A phenylalanine at the end of a helix, with an arginine nearby and a glycine-rich loop just beyond it, marked the site on the PqqA binding protein from Pseudomonadota against which a nanobody was varied. All structures and outcomes were computed rather than measured, with each effect drawn from a comparison of predicted interfaces.

Target sequence: MSTPDDAPMPRITRHYRLQWEAVQDCHVLLYPEGMVKLNRSAAEILLRCDGTRTVAAIVAELEQAFDTGGLRSEVEDFLGHARHQRWIDA

Starting nanobody, numbered sequentially along the chain: ELQLVESGGGLVQAGGSLTVSCAASGFIFRNSIMGWSRQAPGKERELVAYIFPGGETYYEDTVKGRFTISRDNAKNTLYLQMNSLKPEDTAMYYCARFRFYSYEAYYWGQGTQVTVSG

The predicted pose of the binder on its target:
Amino acid sequence: MSTPDDAPMPRITRHYRLQWEAVQDCHVLLYPEGMVKLNRSAAEILLRCDGTRTVAAIVAELEQAFDTGGLRSEVEDFLGHARHQRWIDA
Amino acid sequence: ELQLVESGGGLVQAGGSLTVSCAASGFIFRNSIMGWSRQAPGKERELVAYIFPGGETYYEDTVKGRFTISRDNAKNTLYLQMNSLKPEDTAMYYCARFRFYSYEAYYWGQGTQVTVSG
């Protein structure tokens, strides 16, 4: 039995760019009409939304990067918000 | 059940030091971003500091250099060492559990009162 994690590979929306902003000391998500400031955790999730990683893979990488466990529900909740805001396609 | 129980509050003279503690249970403490918020009389609750599972910390500007947040994952305990206390630090201090992606507190205890006189 497959899970939802086996299918979608989230990807930042076309023409949006994730960029480090030295003056603001944070990552920003840039799009044609503006930008969104991102805290570190949100940025680390979006950096892995490149169309090549399942949600499960993103979670595993983040758990290793932050030396923690139990991030699945947090990442899924964030991706839901990101999809609603059209920051990501899938 | 999930519980955050603060202790160690009290009355202290301006310029003094105090450590407050938070005993956590009912969740995997070592996997959580933990922190402290405070609420002075007549004011909104404000962030003080938080600490990541791996030990990275953040402090609000008004306490940076004076306060130190730490955690003991073996004892499921969070600490806040407060030095160079000022009357403006008088508040109810709340231990809190923070969301990973927004850094917003979403669960907190009953609080412990810190009162700085002078």

At the start, binder Phe100 lay against target Ser41, Ile45, Phe66, Leu71 and Glu74, while binder Tyr101 lined the helix bearing target Phe78. Binder Glu56 paired with target Arg40, and binder Asn31 held the loop at target Thr68 and Gly69. Each variant was made by swapping residues in the best binder so far, called the reference.

For the Phe52Tyr + Pro53Gln variant, predicted affinity stayed about level with the reference. In CDR2, Tyr52 kept the packing on target Phe66 and added hydrogen bonds to target Asn39 and the Arg40 backbone, while Gln53 rested on target Thr68 as proline had. The extra bonds brought no clear gain, and the reference stood.

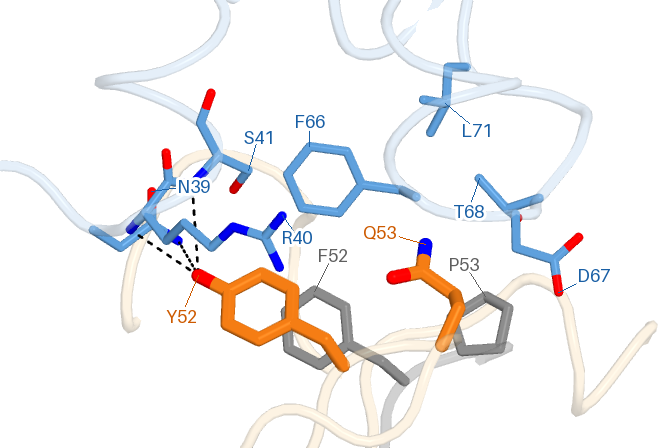
Phe52Tyr + Pro53Gln, with old side chains gray and new ones orange, near target Asn39, Arg40, Phe66 and Thr68 in blue. Dashes in these pictures mark polar contacts in a single prediction; some don't hold up in repeat predictions, and the text doesn't count them.

Model output for Phe52Tyr + Tyr103Asp showed greatly improved binding. In CDR3, Asp103 gave up the tyrosine's contacts with target Ser41 and hydrogen-bonded to target Asn39, while binder Tyr52 took up a bond to that serine. The smaller residue may have relieved crowding, though neither swap was tested alone. This became the reference.

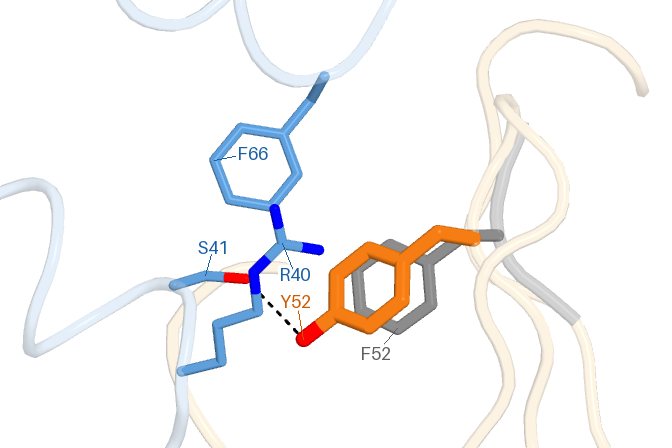
Phe52Tyr beside target Arg40, Ser41 and Phe66.

When the binder took on Glu56Lys + Phe100Tyr, its expected engagement was severely impaired. No reliable complex emerged. Lysine would put a positive charge opposite target Arg40, and tyrosine a hydroxyl into the largely nonpolar pocket around binder Phe100, so either could have been responsible.

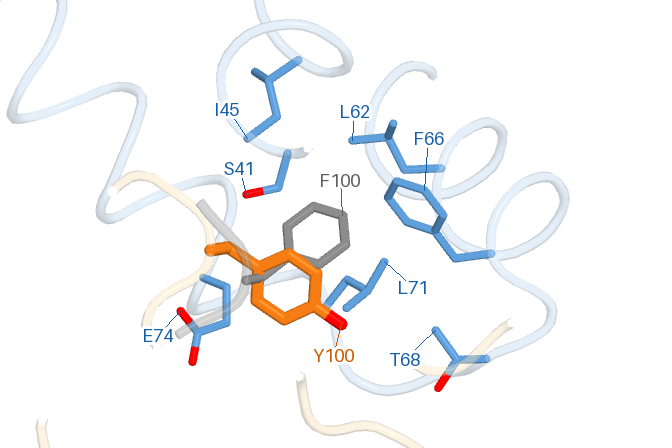
Phe100Tyr among target Ile45, Phe66 and Leu71.

For Asn31Thr + Tyr52Thr, predicted affinity fell sharply, and the binder could not be placed with confidence. The short, branched threonines may have failed to reach the former hydrogen-bond partners, target Thr68 and Gly69 for Asn31 and target Ser41 for Tyr52.

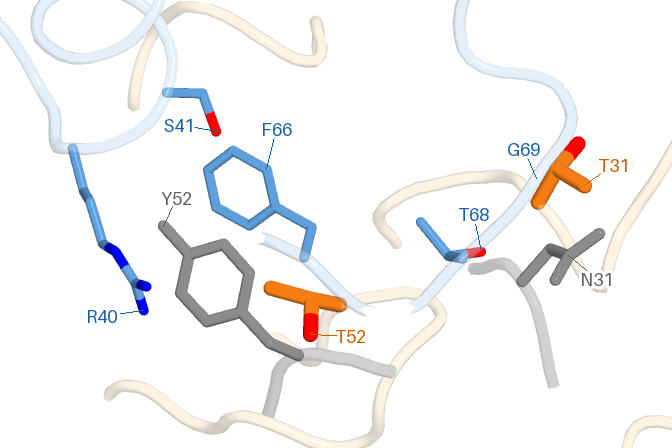
Asn31Thr + Tyr52Thr near target Ser41, Phe66, Thr68 and Gly69.

Modelling Tyr52Val + Tyr101Leu gave much weaker binding, with no dependable arrangement. The tyrosines had covered target Phe66 and Phe78 and hydrogen-bonded to target Ser41 and Asp77. Smaller aliphatic side chains lack the hydroxyls and probably covered less surface.

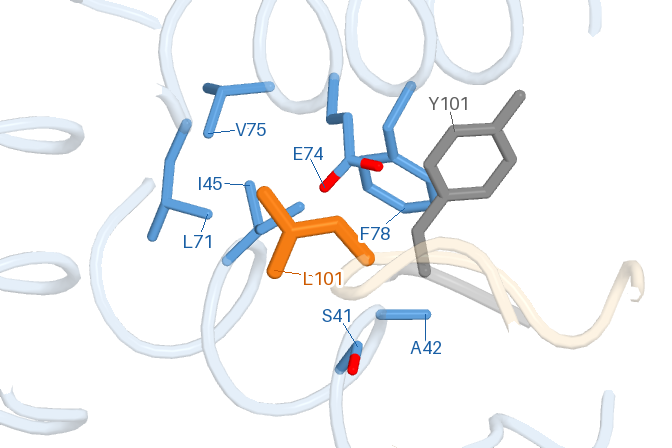
Tyr101Leu near target Ala42, Glu74 and Phe78.

With Asn31Ile + Pro53Leu, engagement was expected to be impaired. Ile31 traded the loop hydrogen bonds for packing on target Thr68 and Leu71. Leu53 met target Phe66 instead of Thr68, and binder Tyr52 lost that ring, suggesting that the greasier pair shifted the binder into a poorer fit.

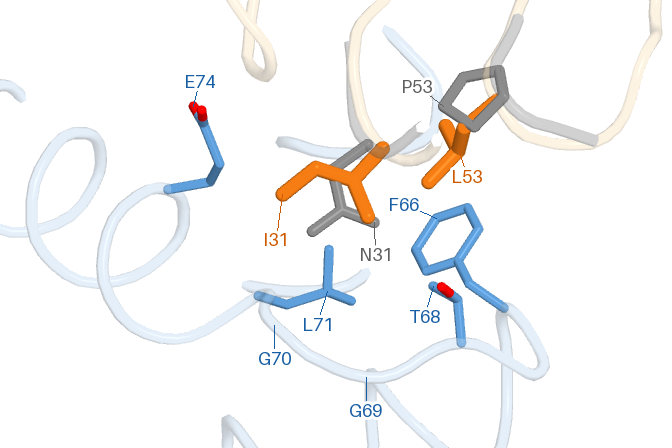
Asn31Ile + Pro53Leu near target Phe66, Thr68 and Leu71, with the old binder laid onto the new pose.

For Tyr52Asp + Glu56Asp, computed affinity dropped steeply. Asp52 took over the salt bridge to target Arg40, leaving Asp56 merely resting against it, and the bond from binder position 52 to target Ser41 disappeared. Two acids beside one arginine were perhaps a poor exchange for an aromatic ring.

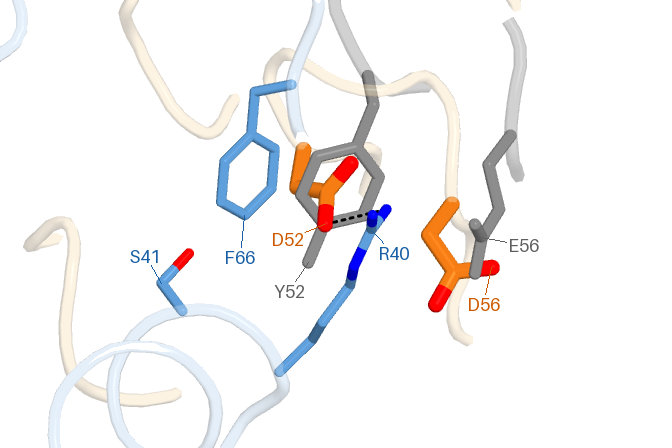
Tyr52Asp + Glu56Asp beside target Arg40, Ser41 and Phe66.

Model output for Gly54Asn + Glu56Asp indicated improved binding. Where glycine had only grazed the target, Asn54 hydrogen-bonded to the backbone of target Ala65 and met target Phe66 through packing and a backbone-to-backbone bond. Asp56 kept the salt bridge to target Arg40. Helix ends expose backbone groups that suit an amide, making Asn54 the likelier contributor. Both swaps were carried forward.

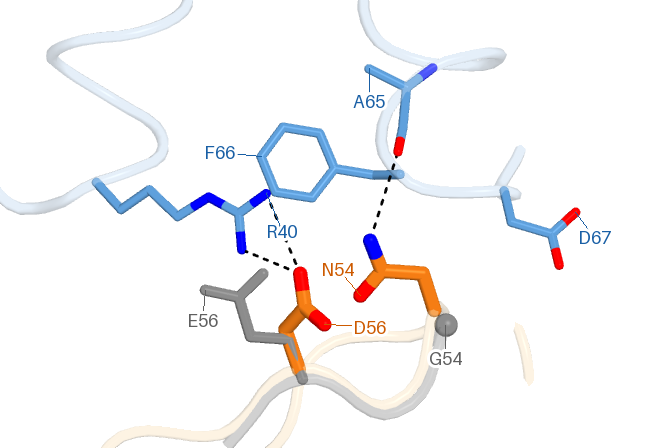
Gly54Asn + Glu56Asp near target Arg40, Ala65 and Phe66.

Once the binder took on Pro53Phe + Arg99Lys, its predicted engagement weakened. Phe53 spread from target Thr68 onto Phe66 and Leu71, but binder Asn31 lost its loop hydrogen bonds, possibly displaced by the ring. Lys99 also lost the arginine's faint contact with target Glu74.

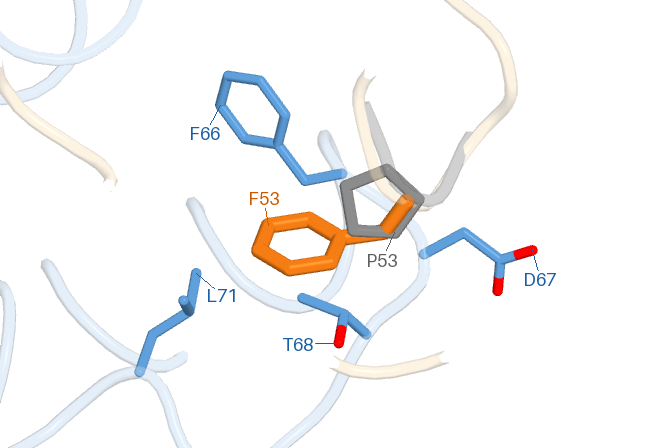
Pro53Phe beside target Phe66, Thr68 and Leu71.

For Asn31Tyr + Phe100His, predicted affinity fell far below the reference, and the binder's placement was uncertain. Tyrosine removed the amide that had bonded to the target loop, while the more polar histidine probably suited target Ile45, Phe66 and Leu71 less well than phenylalanine.

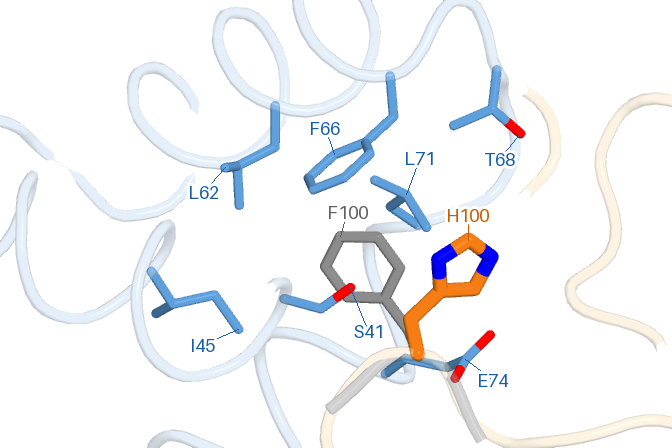
Phe100His among target Ile45, Phe66 and Leu71.

Modelling Asn31Tyr + Tyr101Phe left binding essentially unaltered, and the reference stood. Tyr31 lay along the target loop, keeping a backbone bond to Thr68. Phe101 lost the bond to target Asp77 and reached nonpolar target Ile45, Leu62 and Val75. The tolerance of Tyr31 here pointed to His100 as the previous variant's main problem.

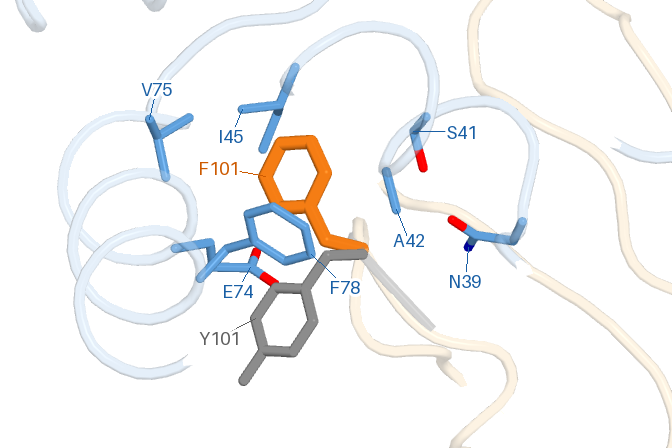
Tyr101Phe among target Ile45, Val75 and Phe78.

With Arg30Leu + Arg99His, the binder was expected to engage less well. Old and new residues alike only brushed target Thr68 and Glu74, although binder Phe100 lost a backbone bond to target Asn39. The swapped residues' own contacts did not explain the decline.

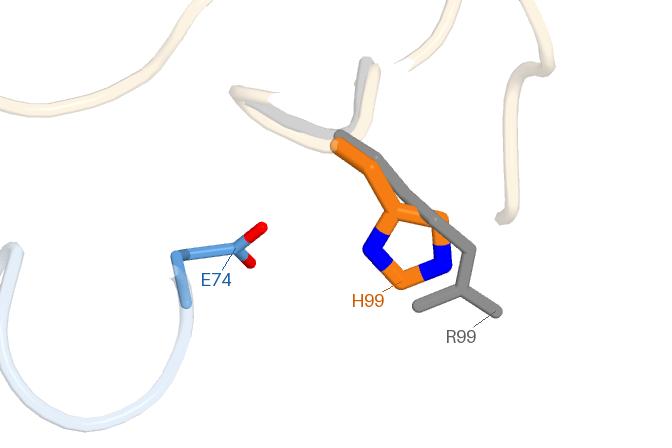
Arg99His beside target Glu74.

For Tyr52Trp + Tyr101Phe, computed affinity fell a long way. Trp52 still met target Arg40, Ser41 and Phe66. Phe101 again reached target Ile45, while binder Phe100 lost its packing there and its backbone bond to target Asn39. Since Phe101 had been tolerated earlier, the bulky tryptophan or the combination was the likelier cause.

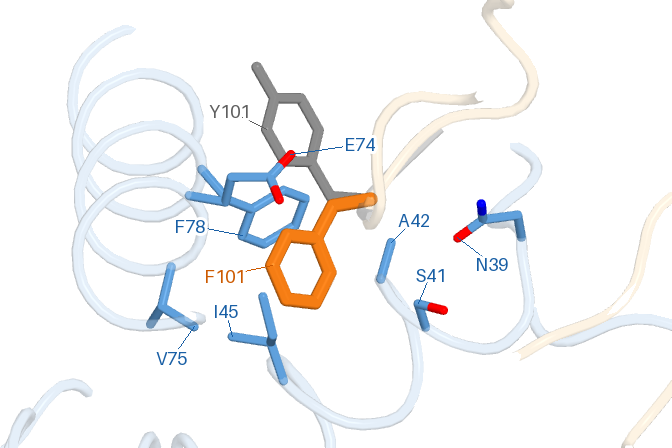
Tyr101Phe near target Asn39, Ile45 and Phe78.

Model output for Asn31Glu + Asp56Glu showed little change in binding, and neither swap was kept. Glu31 lost the loop hydrogen bonds but still touched target Gly69, and Glu56 preserved the salt bridge to target Arg40. The loop bonds thus seemed dispensable, and either acid appeared to serve at binder position 56.

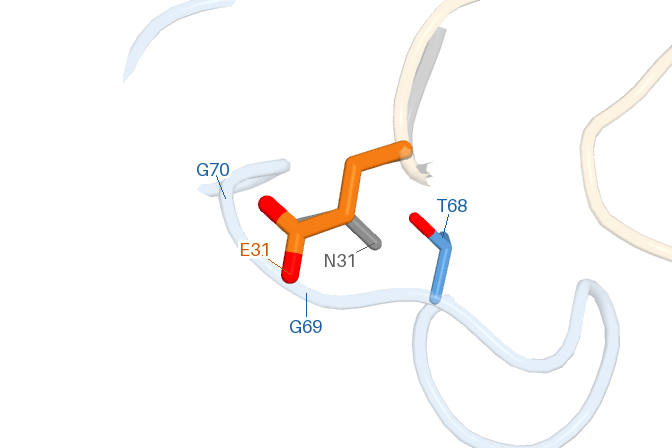
Asn31Glu beside target Thr68, Gly69 and Gly70.

When the binder took on Tyr50Met + Tyr52Asn, its predicted engagement suffered badly. Met50 lost a glancing contact with target Asn39, and Asn52 kept none of the ring's packing on target Arg40, Ser41 and Phe66. Binder Asn54 also lost its hydrogen bonds, suggesting that one or both tyrosines helped seat CDR2.

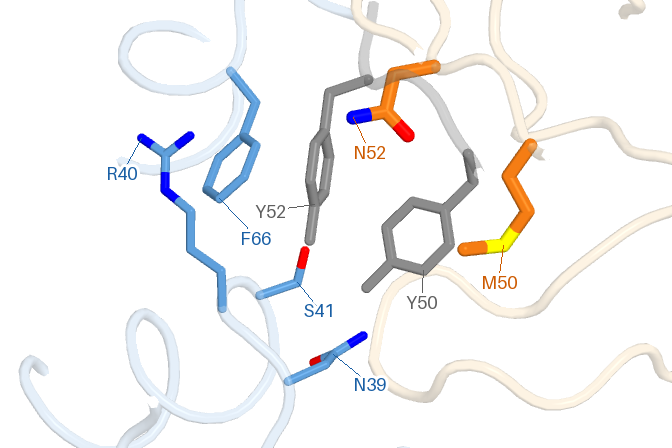
Tyr50Met + Tyr52Asn near target Asn39, Arg40, Ser41 and Phe66.

For Pro53Asn + Tyr101Asn, expected affinity dropped sharply, with no trustworthy complex to inspect. Proline had rested on target Thr68, and tyrosine on target Ala42, Glu74, Asp77 and Phe78. A small amide probably could not replace that broad aromatic contact.

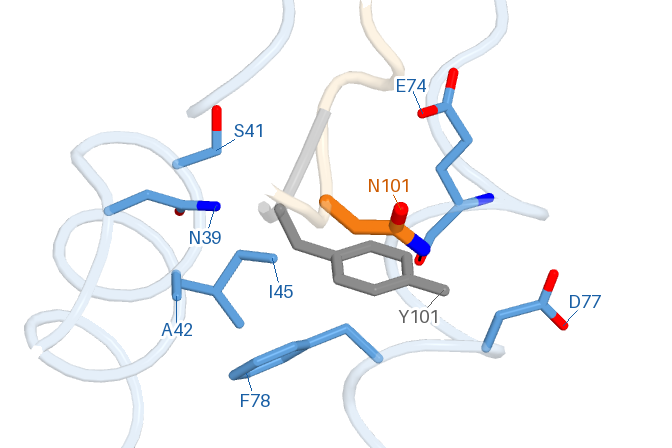
Tyr101Asn near target Ala42, Asp77 and Phe78.

Modelling Asn54Trp + Phe98Arg gave heavily impaired binding and no settled placement. Tryptophan put bulk where the amide had bonded to target Ala65. Binder Phe98 had made no lasting target contact, so any harm from arginine may have come through the shape of CDR3.

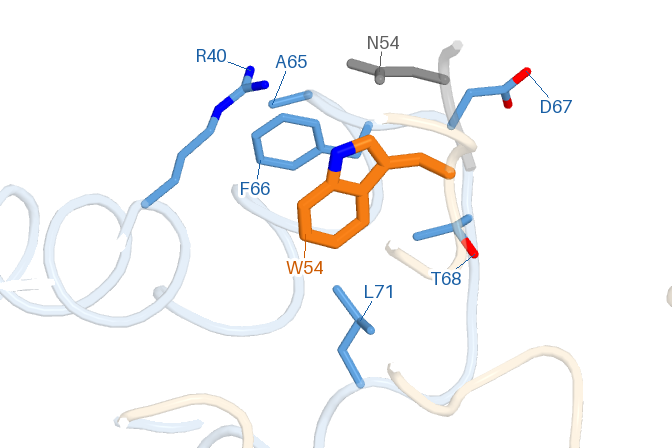
Asn54Trp beside target Ala65, Phe66 and Asp67.

With Ile33Val + Pro53Gln, engagement was predicted to be enhanced. Neither residue at binder position 33 held a steady target contact, Gln53 lay on target Thr68 as proline had, and binder Asn31 lost its backbone bond to that threonine. The contacts left the gain unexplained. This variant became the reference.

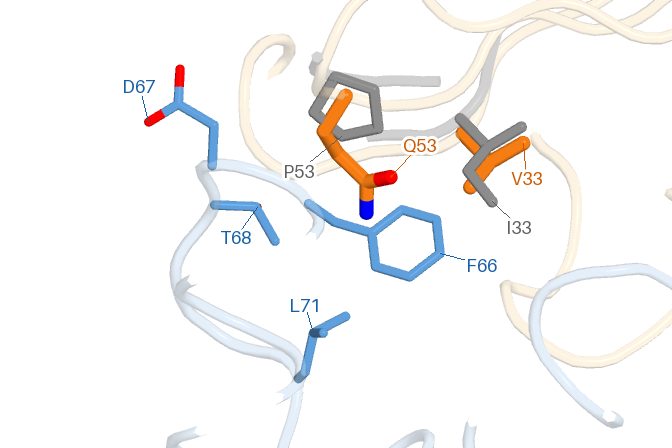
Ile33Val + Pro53Gln with target Phe66, Asp67, Thr68 and Leu71.

For Tyr101Leu + Ser102Asn, predicted affinity fell steeply. Of the tyrosine's packing partners, Leu101 kept only target Phe78. It gained a backbone bond to target Asn39, but binder positions 100 and 102 lost theirs. This fitted the earlier signs that binder position 101 needed a ring.

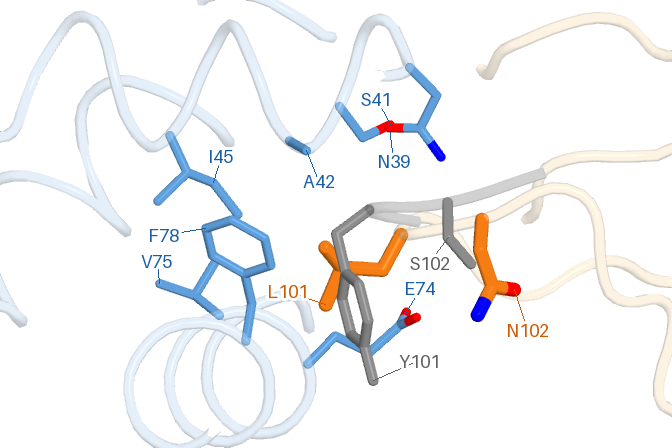
Tyr101Leu + Ser102Asn near target Asn39, Ala42 and Phe78.

The best design overall carried Ile33Val + Phe52Tyr + Pro53Gln + Gly54Asn + Glu56Asp + Tyr103Asp. Its interface was modelled with confidence, and it was predicted to bind far better than the start.

Final sequence: ELQLVESGGGLVQAGGSLTVSCAASGFIFRNSVMGWSRQAPGKERELVAYIYQNGDTYYEDTVKGRFTISRDNAKNTLYLQMNSLKPEDTAMYYCARFRFYSDEAYYWGQGTQVTVSG

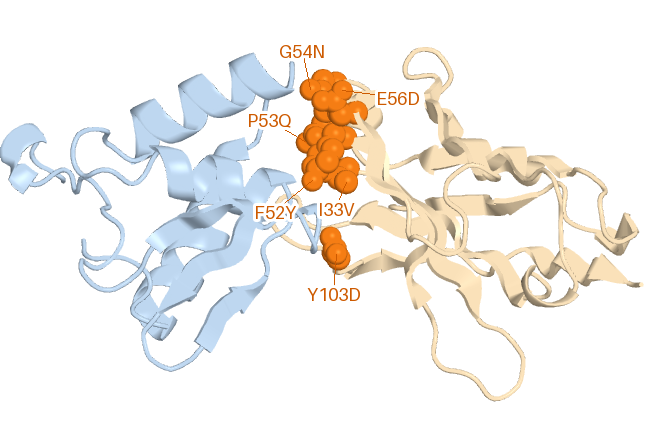
The final complex, with the target pale blue, the binder pale orange and side chains that differ from the start as orange spheres.

The predictions favored a binder with an aromatic core: Phe100 against target Ile45, Phe66 and Leu71, tyrosine or possibly phenylalanine at 101 against target Phe78, and Tyr52 across target Arg40, Ser41 and Phe66. Around it they favored Asn54 at the target's helix end, an acid at 56 for target Arg40, and CDR3 backbone bonds to target Asn39. Binder Asp103, Val33 and Gln53 each arrived in a favorable pair, while position 31 accepted tyrosine or glutamate. Because every swap had a partner, the warnings remained inferences: the predictions disfavored small residues or tryptophan at binder position 52, more polar rings at 100, loss of the ring at 101, large hydrophobic residues at 53 or 54, and a positive charge at 56.